# Nanobody substitutions against a DUF2384 domain-containing protein

The target was a DUF2384 domain-containing protein from Spirosoma aureum.

Target sequence: MPAPDDDHIKRDQLPLSMAEDLADVLDLTDKEMATILTISIRTYHRLKQKGLLNPVASERLLMLKDLAEYGLEVFEDQSNFNEWLRFPLQELSNNSPLNLLDTATGIARIKTILGRIDYGVFS

Starting nanobody, numbered sequentially along the chain: QVQLQESGGGLVQAGGSLRLSCAASGSTYSVVFMDWDRQAPGKQRELVATISGRGKIKYADSVKGRFTISRDNAKNTVYLQMNSLKPEDTAVYYCNARNLRNLGGGPDYWGQGTQVTVSS

Structure prediction before any mutation:
């Protein structure tokens, strides 16, 4: 944690390898993950060694990870959750949830939809 | 809550083979990576092999070409096939599981370990 004991804030940068691991969980191609992170596919590939994502992409990765955690909890099945991510939904004008993950607003929308599915899930 | 049960350890002569198993039970949907670690007496625990739910595999350099990790999703079981065993492979082998919460971090769940002893 780079935060000092005063009001100074440093942006965290996450390793690309974390994005690669999350892409494996969500069955995403490199292009799909790069799109979600709002970086070019060329940048994504360049960072595969030991590269760090810029702060904006790092924050987006954490938002996606949070969504994935919730989706796995709701579906209790990785394959079913991944299938749902790709299924066109009427309330998204027949776009899939995956199609909305390239914006913060889209990610928030999908989390809301997951919350509606969640009724009856034991907690 | 995920429980891990290792089996398949034992005594074997150098050059021999063993197959370790790790059966997972409980809320296994949350497990996104499974690992095999080992720890020899007086040495640090080291990663041996990792497999993801979708089949992505990594090995430690010391075991590449001799060990094979695999999984059987129907049985929620991960295997470590150990061939061409050497006395240096003698260790307690641990099965580990990581969930998405600790992506990039250490394991969430641990097995009890199984002893592998390779005699010369």
């Amino acid at each position: 944690m780079p935060a000092p004991d005063d009001d100074h804030i440093k942006r965290d940068q996450l390793p690309l390898s974390m994005a690669e691991d999350l892409a494996d969980v969500l069955d995403l191609t490199d292009k799909e993950m790069a799109t979600i992170l709002t970086i070019s596919i060329r940048t994504y590939h360049r960072l595969k060694q030991k590269g760090l994502l810029n702060p904006v992409a790092s924050e987006r990765l954490l938002m996606l990870k949070d969504l994935a955690e919730y989706g796995l909890e709701v579906f209790e099945d990785q394959s079913n959750f991944n299938e749902w991510l790709r299924f066109p939904l009427q309330e998204l004008s027949n776009n899939s949830p995956l199609n909305l993950l390239d914006t913060a607003t889209g990610i928030a929308r999908i989390k809301t939809i997951l919350g509606r599915i969640d009724y009856g899930v034991f907690s | 809550q995920v429980q891990l049960q290792e089996s398949g350890g034992g005594l074997v002569q150098a050059g021999g083979s063993l197959r370790l198993s790790c059966a997972a039970s409980g809320s296994t949907y949350s497990v996104v990576f499974m690992d095999w670690d080992r720890q020899a007496p007086g040495k640090q625990r080291e990663l041996v092999a990792t497999i993801s739910g979708r089949g992505k595999i990594k090995y430690a350099d010391s075991v590449k070409g001799r060990f094979t990790i695999s999984r059987d999703n129907a049985k929620n079981t991960v295997y470590l096939q150990m061939n061409s065993l050497k006395p240096e492979d003698t260790a307690v082998y641990y099965c580990n599981a990581r969930n998405l919460r600790n992506l990039g971090g250490g394991p969430d769940y641990w097995g009890q370990g199984t002893q592998v002893t390779v005699s010369s």

All structures and outcomes here were computed, with each effect inferred by comparing predicted complexes rather than measured.

## R101→Y

In CDR3 of the nanobody, R101 made backbone hydrogen bonds to the target's K65 and E69. The tyrosine mutant scored below the starting design and was dropped. Y101 lay against E69 without those bonds, and losing them, along with a positive charge near a glutamate, probably cost more than the ring supplied.

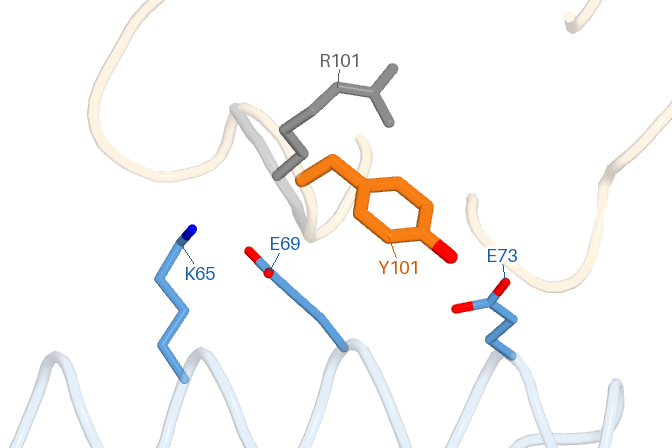
R101→Y beside target K65, E69 and E73, with the old side chain gray, the new one orange and the target's residues blue. Dashes in these pictures mark polar contacts in a single prediction; some don't hold up in repeat predictions, and the text doesn't count them.

## S30→R and R54→N

S30 in CDR1 had no lasting contact, while R54 in CDR2 lay against target D24 and D27 and formed a salt bridge with the latter. This mutant was predicted to bind better and became the best design so far. R30 formed a salt bridge with target E73, N54 hydrogen-bonded to the backbone of D24, and the nanobody's Y29 gained a hydrogen bond to E73. Engaging that glutamate plausibly helped, though neither substitution was tested alone.

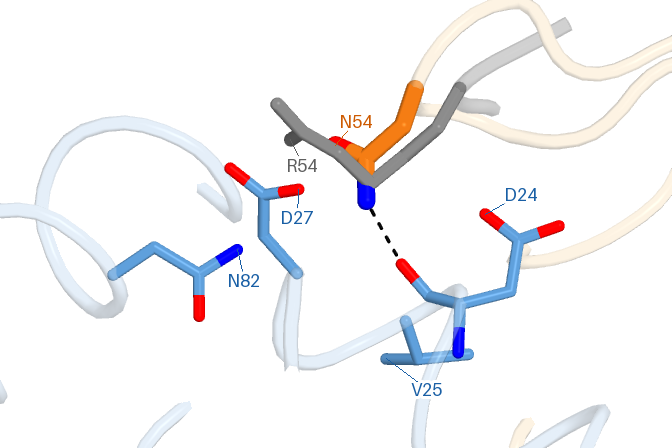
R54→N near target D24, V25, D27 and N82.

## Y29→F, L100→I and D108→R

Y29 in CDR1 rested on target L72, E73 and E76, with hydrogen bonds to E73 and, through the backbone, Q78. In CDR3, L100 touched K65, A68, E69 and L72, and D108 had no regular partner. The mutant scored above the best design so far, and all three substitutions were kept.

F29 retained everything except the hydrogen bond to E73, I100 touched A68, E69 and L72, and R108 stayed clear of the target. The nanobody's R101 lost its backbone bond to E69. The contacts offer no obvious reason for the gain, although a closer nonpolar fit around L72 is possible.

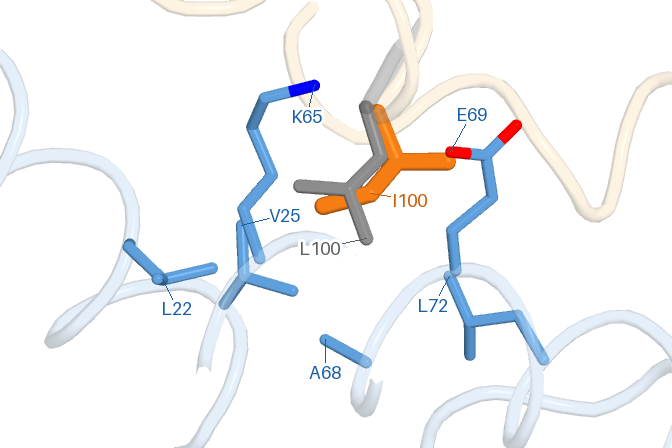
L100→I among target L22, V25, K65, A68, E69 and L72.

## F33→K, S52→K and K56→Y

F33 in CDR1 covered target D21, D24 and V25. In CDR2, S52 hydrogen-bonded to D24 and K56 leaned on it. The mutant was predicted to bind far worse and was discarded. K52 made a salt bridge with D24 and R30 drew against E73, but K33 and Y56 found no partners, and R101 lost its backbone bond to target K65. The new charge pair apparently could not make up for the lost packing.

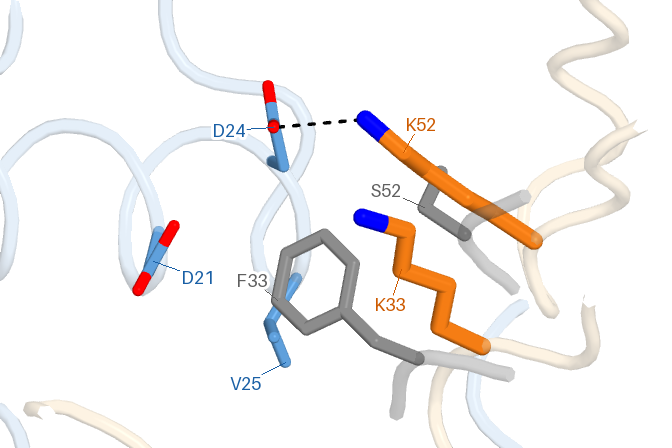
S52→K and F33→K facing target D21, D24 and V25.

## G53→A

G53 in CDR2 only grazed target Q78. The alanine mutant scored about level with the best design so far and was not adopted. A53 also just brushed Q78, so the methyl group seemed to be accommodated without adding anything.

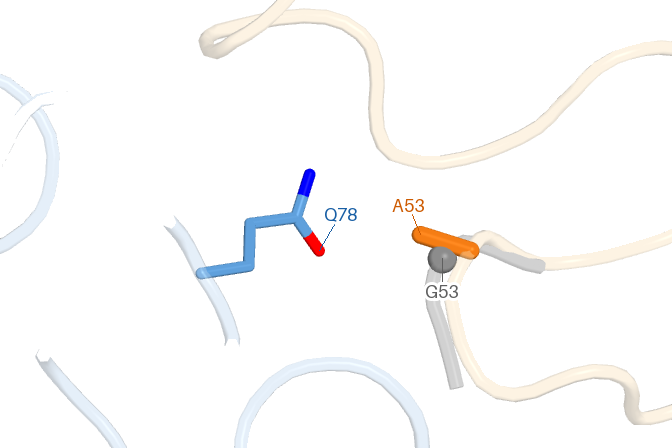
G53→A next to target Q78.

## V32→Y, I100→W and L103→E

These nanobody residues all met helical parts of the target: V32 in CDR1 touched V25, I100 touched A68, E69 and L72, and L103 in CDR3 touched D21 and L22. The mutant scored far below the best design so far, which stood. It could not be placed reliably on the target. The large rings may have crowded the interface, and a glutamate beside D21 may have been repelled.

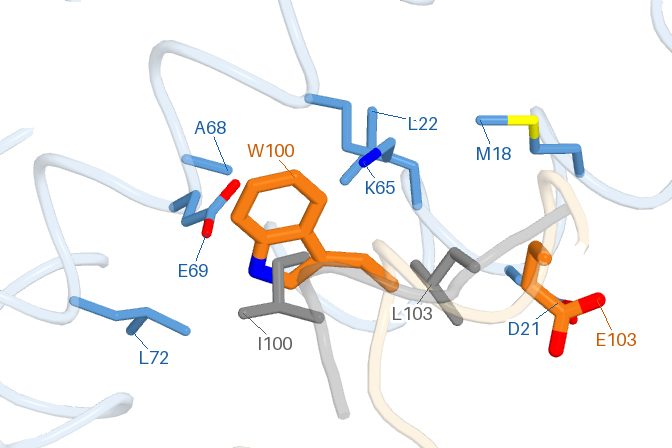
I100→W and L103→E, overlaid on the earlier design's pose, with target M18, D21, L22, K65, A68, E69 and L72.

## G53→D, I100→L and G104→H

G53 skimmed target Q78, I100 sat against A68, E69 and L72, and G104 in CDR3 lightly touched M18. Predicted binding was far worse, and the mutant was set aside.

D53 now pressed against Q78, H104 reached P15 and M18, and L100 exchanged L72 for V25. The nanobody's R30 and N54 added contacts with E73 and D24, but F33 left D24 and R101 lost its bond to K65. Replacing the glycines may have strained the loops, and the added contacts brought no net benefit.

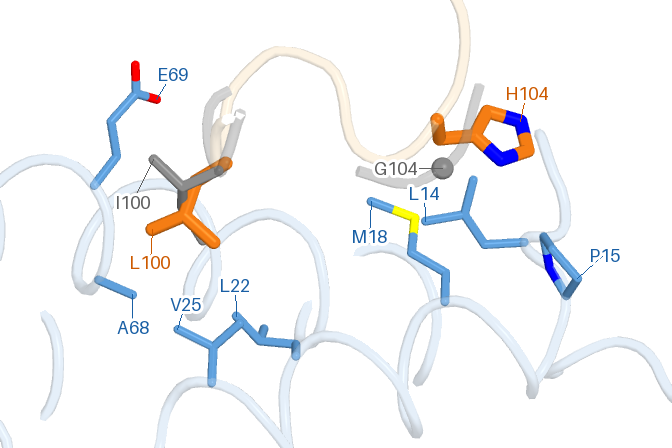
I100→L and G104→H with target L14, P15, M18, L22, V25, A68 and E69.

## F29→R, I100→E and L103→V

F29 lay across target L72, E73 and E76 with a backbone bond to Q78. I100 shared L72 and also met A68 and E69, while L103 covered D21 and L22. This mutant fell far below the best design so far and went no further. Its position on the target was uncertain. Charged side chains probably suited the surface around L72 poorly, especially a glutamate beside E69, and valine may have been too short at 103.

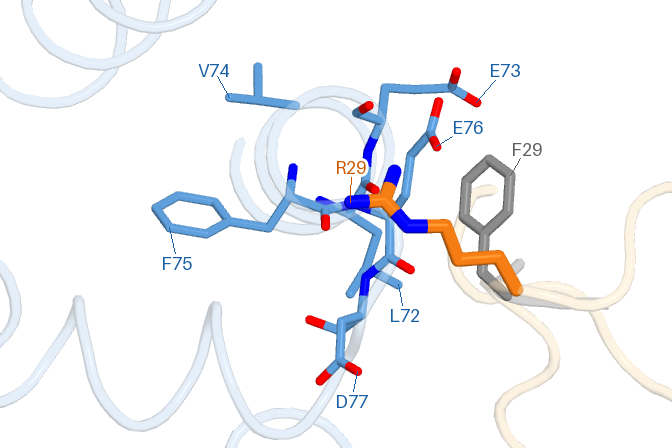
F29→R, overlaid on the earlier design's pose, beside target L72, E73, V74, F75, E76 and D77.

## F29→Y and I100→L

These substitutions restored the starting residues where F29 and I100 met target L72 and its neighbors, leaving R108 in place. The mutant was predicted to bind worse, so F29 and I100 stayed. Y29 regained its hydrogen bond to E73, and L100 added contact with V25 and a backbone bond to K65, while R101 lost its own bond to K65. The contacts do not readily explain the drop, but it suggested that at least one of F29 and I100 had contributed to the earlier gain.

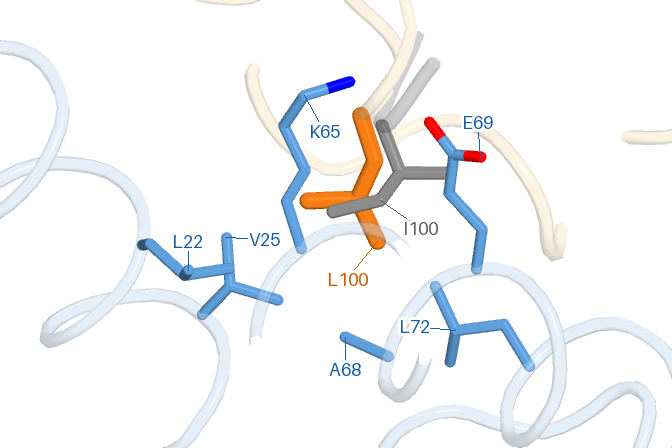
I100→L surrounded by target L22, V25, K65, A68, E69 and L72.

## R30→S and V32→F

In CDR1, R30 paired with target E73 and V32 rested against V25. The mutant scored far below the best design so far and was rejected. No dependable binding arrangement emerged. Since the starting design had bound in the model with S30, the bulk of F32 was the likelier cause, though losing the salt bridge may have added to it.

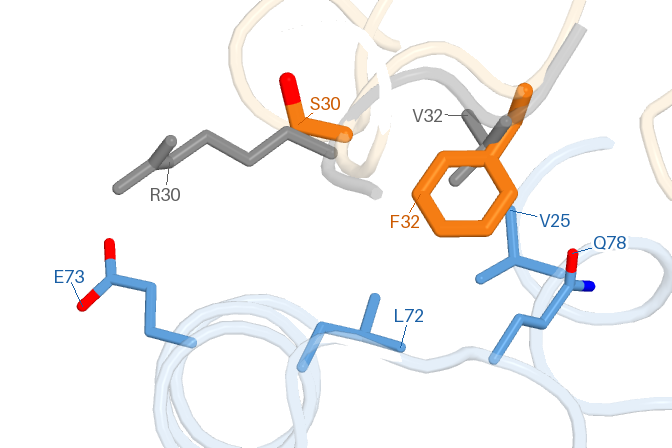
V32→F and R30→S with target V25, L72, E73 and Q78.

## R101→F and L103→K

R101 had a backbone bond to target K65 and lay against E69, forming a salt bridge with it, while L103 touched D21 and L22. This mutant was predicted to bind far worse and was not kept. The model could not settle on a placement. Phenylalanine could not pair with E69, and lysine probably covered L22 poorly, even with the acidic D21 nearby.

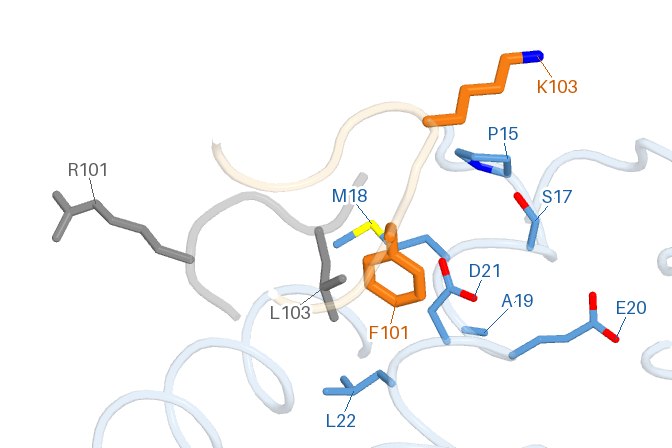
R101→F and L103→K, overlaid on the earlier design's pose, with target P15, S17, M18, A19, E20, D21 and L22.

## V32→Q

The nanobody's V32 made a nonpolar contact with target V25. Glutamine alone put the mutant far below the best design so far, so valine stayed. Q32 still touched V25, and L103 gained contact with target M18. A longer, polar side chain was probably costly to bury here. Together with the tyrosine and phenylalanine mutants, this pointed to a site suited to something small and nonpolar.

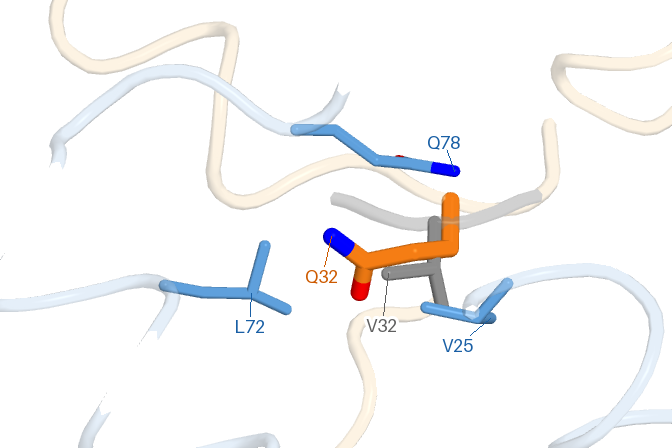
V32→Q near target V25, L72 and Q78.

## N99→D

N99 in CDR3 had no persistent contact with the target. The aspartate mutant scored above the best design so far and replaced it. D99 did not engage the target either, so the contacts leave the gain unexplained. An effect on the shape of CDR3 is one possibility.

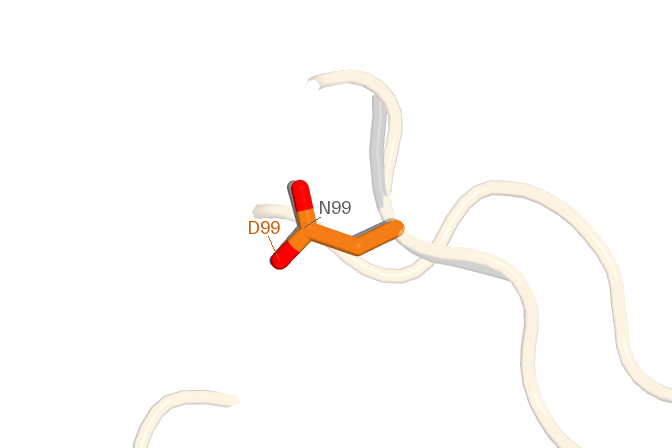
N99→D, with no target residue close enough to be drawn.

## G53→N, R98→S and R101→Y

G53 was just within reach of target Q78. In CDR3, R98 formed a salt bridge with D21, and R101 touched E69 and made a backbone bond to K65. The mutant was predicted to bind far worse and was abandoned.

The nanobody shifted on the target. N53 hydrogen-bonded to Q78, and Y101 kept the K65 and E69 contacts while adding a hydrogen bond to E73, but S98 no longer reached D21. Removing both arginines from an acidic surface probably outweighed the new bonds, in line with the earlier result for R101→Y alone.

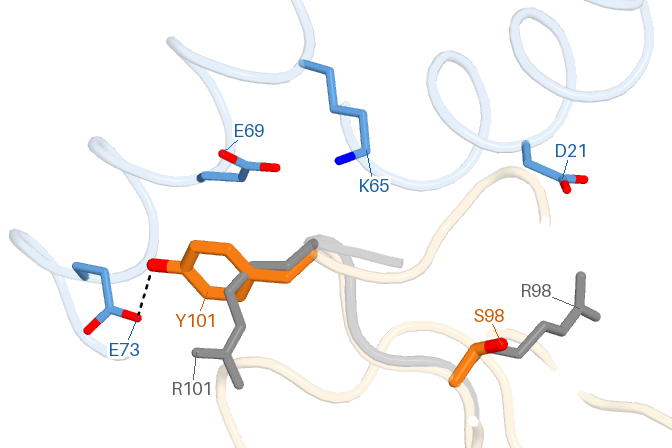
R101→Y and R98→S with target D21, K65, E69 and E73.

## K56→V, I100→M and L103→T

K56 lay against target D24 and formed a salt bridge with D27. I100 met A68, E69 and L72, and L103 met D21 and L22. The mutant scored far below the best design so far, which remained unchanged. The complex was too uncertain to show new contacts. Losing a charge pair while altering both nonpolar CDR3 contacts may have been too much, but their separate effects are unknown.

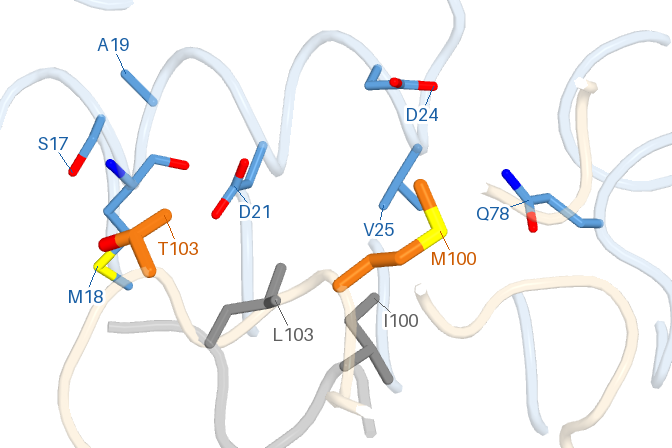
I100→M and L103→T, overlaid on the earlier design's pose, with target S17, M18, A19, D21, D24, V25 and Q78.

## The final design and what the target favors

The best design overall carried Y29→F, S30→R, R54→N, N99→D, L100→I and D108→R. It was predicted to bind far better than the starting nanobody, with a confidently modelled interface.

Final nanobody: QVQLQESGGGLVQAGGSLRLSCAASGSTFRVVFMDWDRQAPGKQRELVATISGNGKIKYADSVKGRFTISRDNAKNTVYLQMNSLKPEDTAVYYCNARDIRNLGGGPRYWGQGTQVTVSS

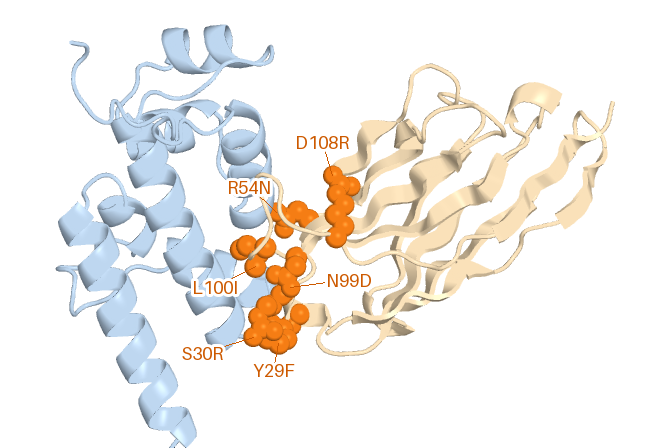
The whole final complex, with the target pale blue, the nanobody pale orange and the side chains that differ from the start as orange spheres.

The predictions favored a closely fitted nonpolar center on the target's helices. The nanobody's V32 and F33 covered V25, F29 and I100 met L72, and L103 lay over L22. The evidence for a small nonpolar residue at 32 was the most direct, as the other positions were changed only in combinations.

Around that center, the predictions favored basic residues facing the target's acids: R30 at E73, K56 at D27, R98 at D21, and R101 beside E69 with its backbone bond to K65. The small polar S52 and N54 hydrogen-bonded to D24. Positive charge was no general remedy, however, since the lysine mutants scored poorly and D99 helped without touching the target.

The predictions argued against bulky or polar residues at 32, charges in the nonpolar center and aromatic rings in place of R101. Every mutant that replaced L103 scored far lower, though each carried other substitutions. Extra hydrogen bonds or contacts alone were a poor guide to predicted binding.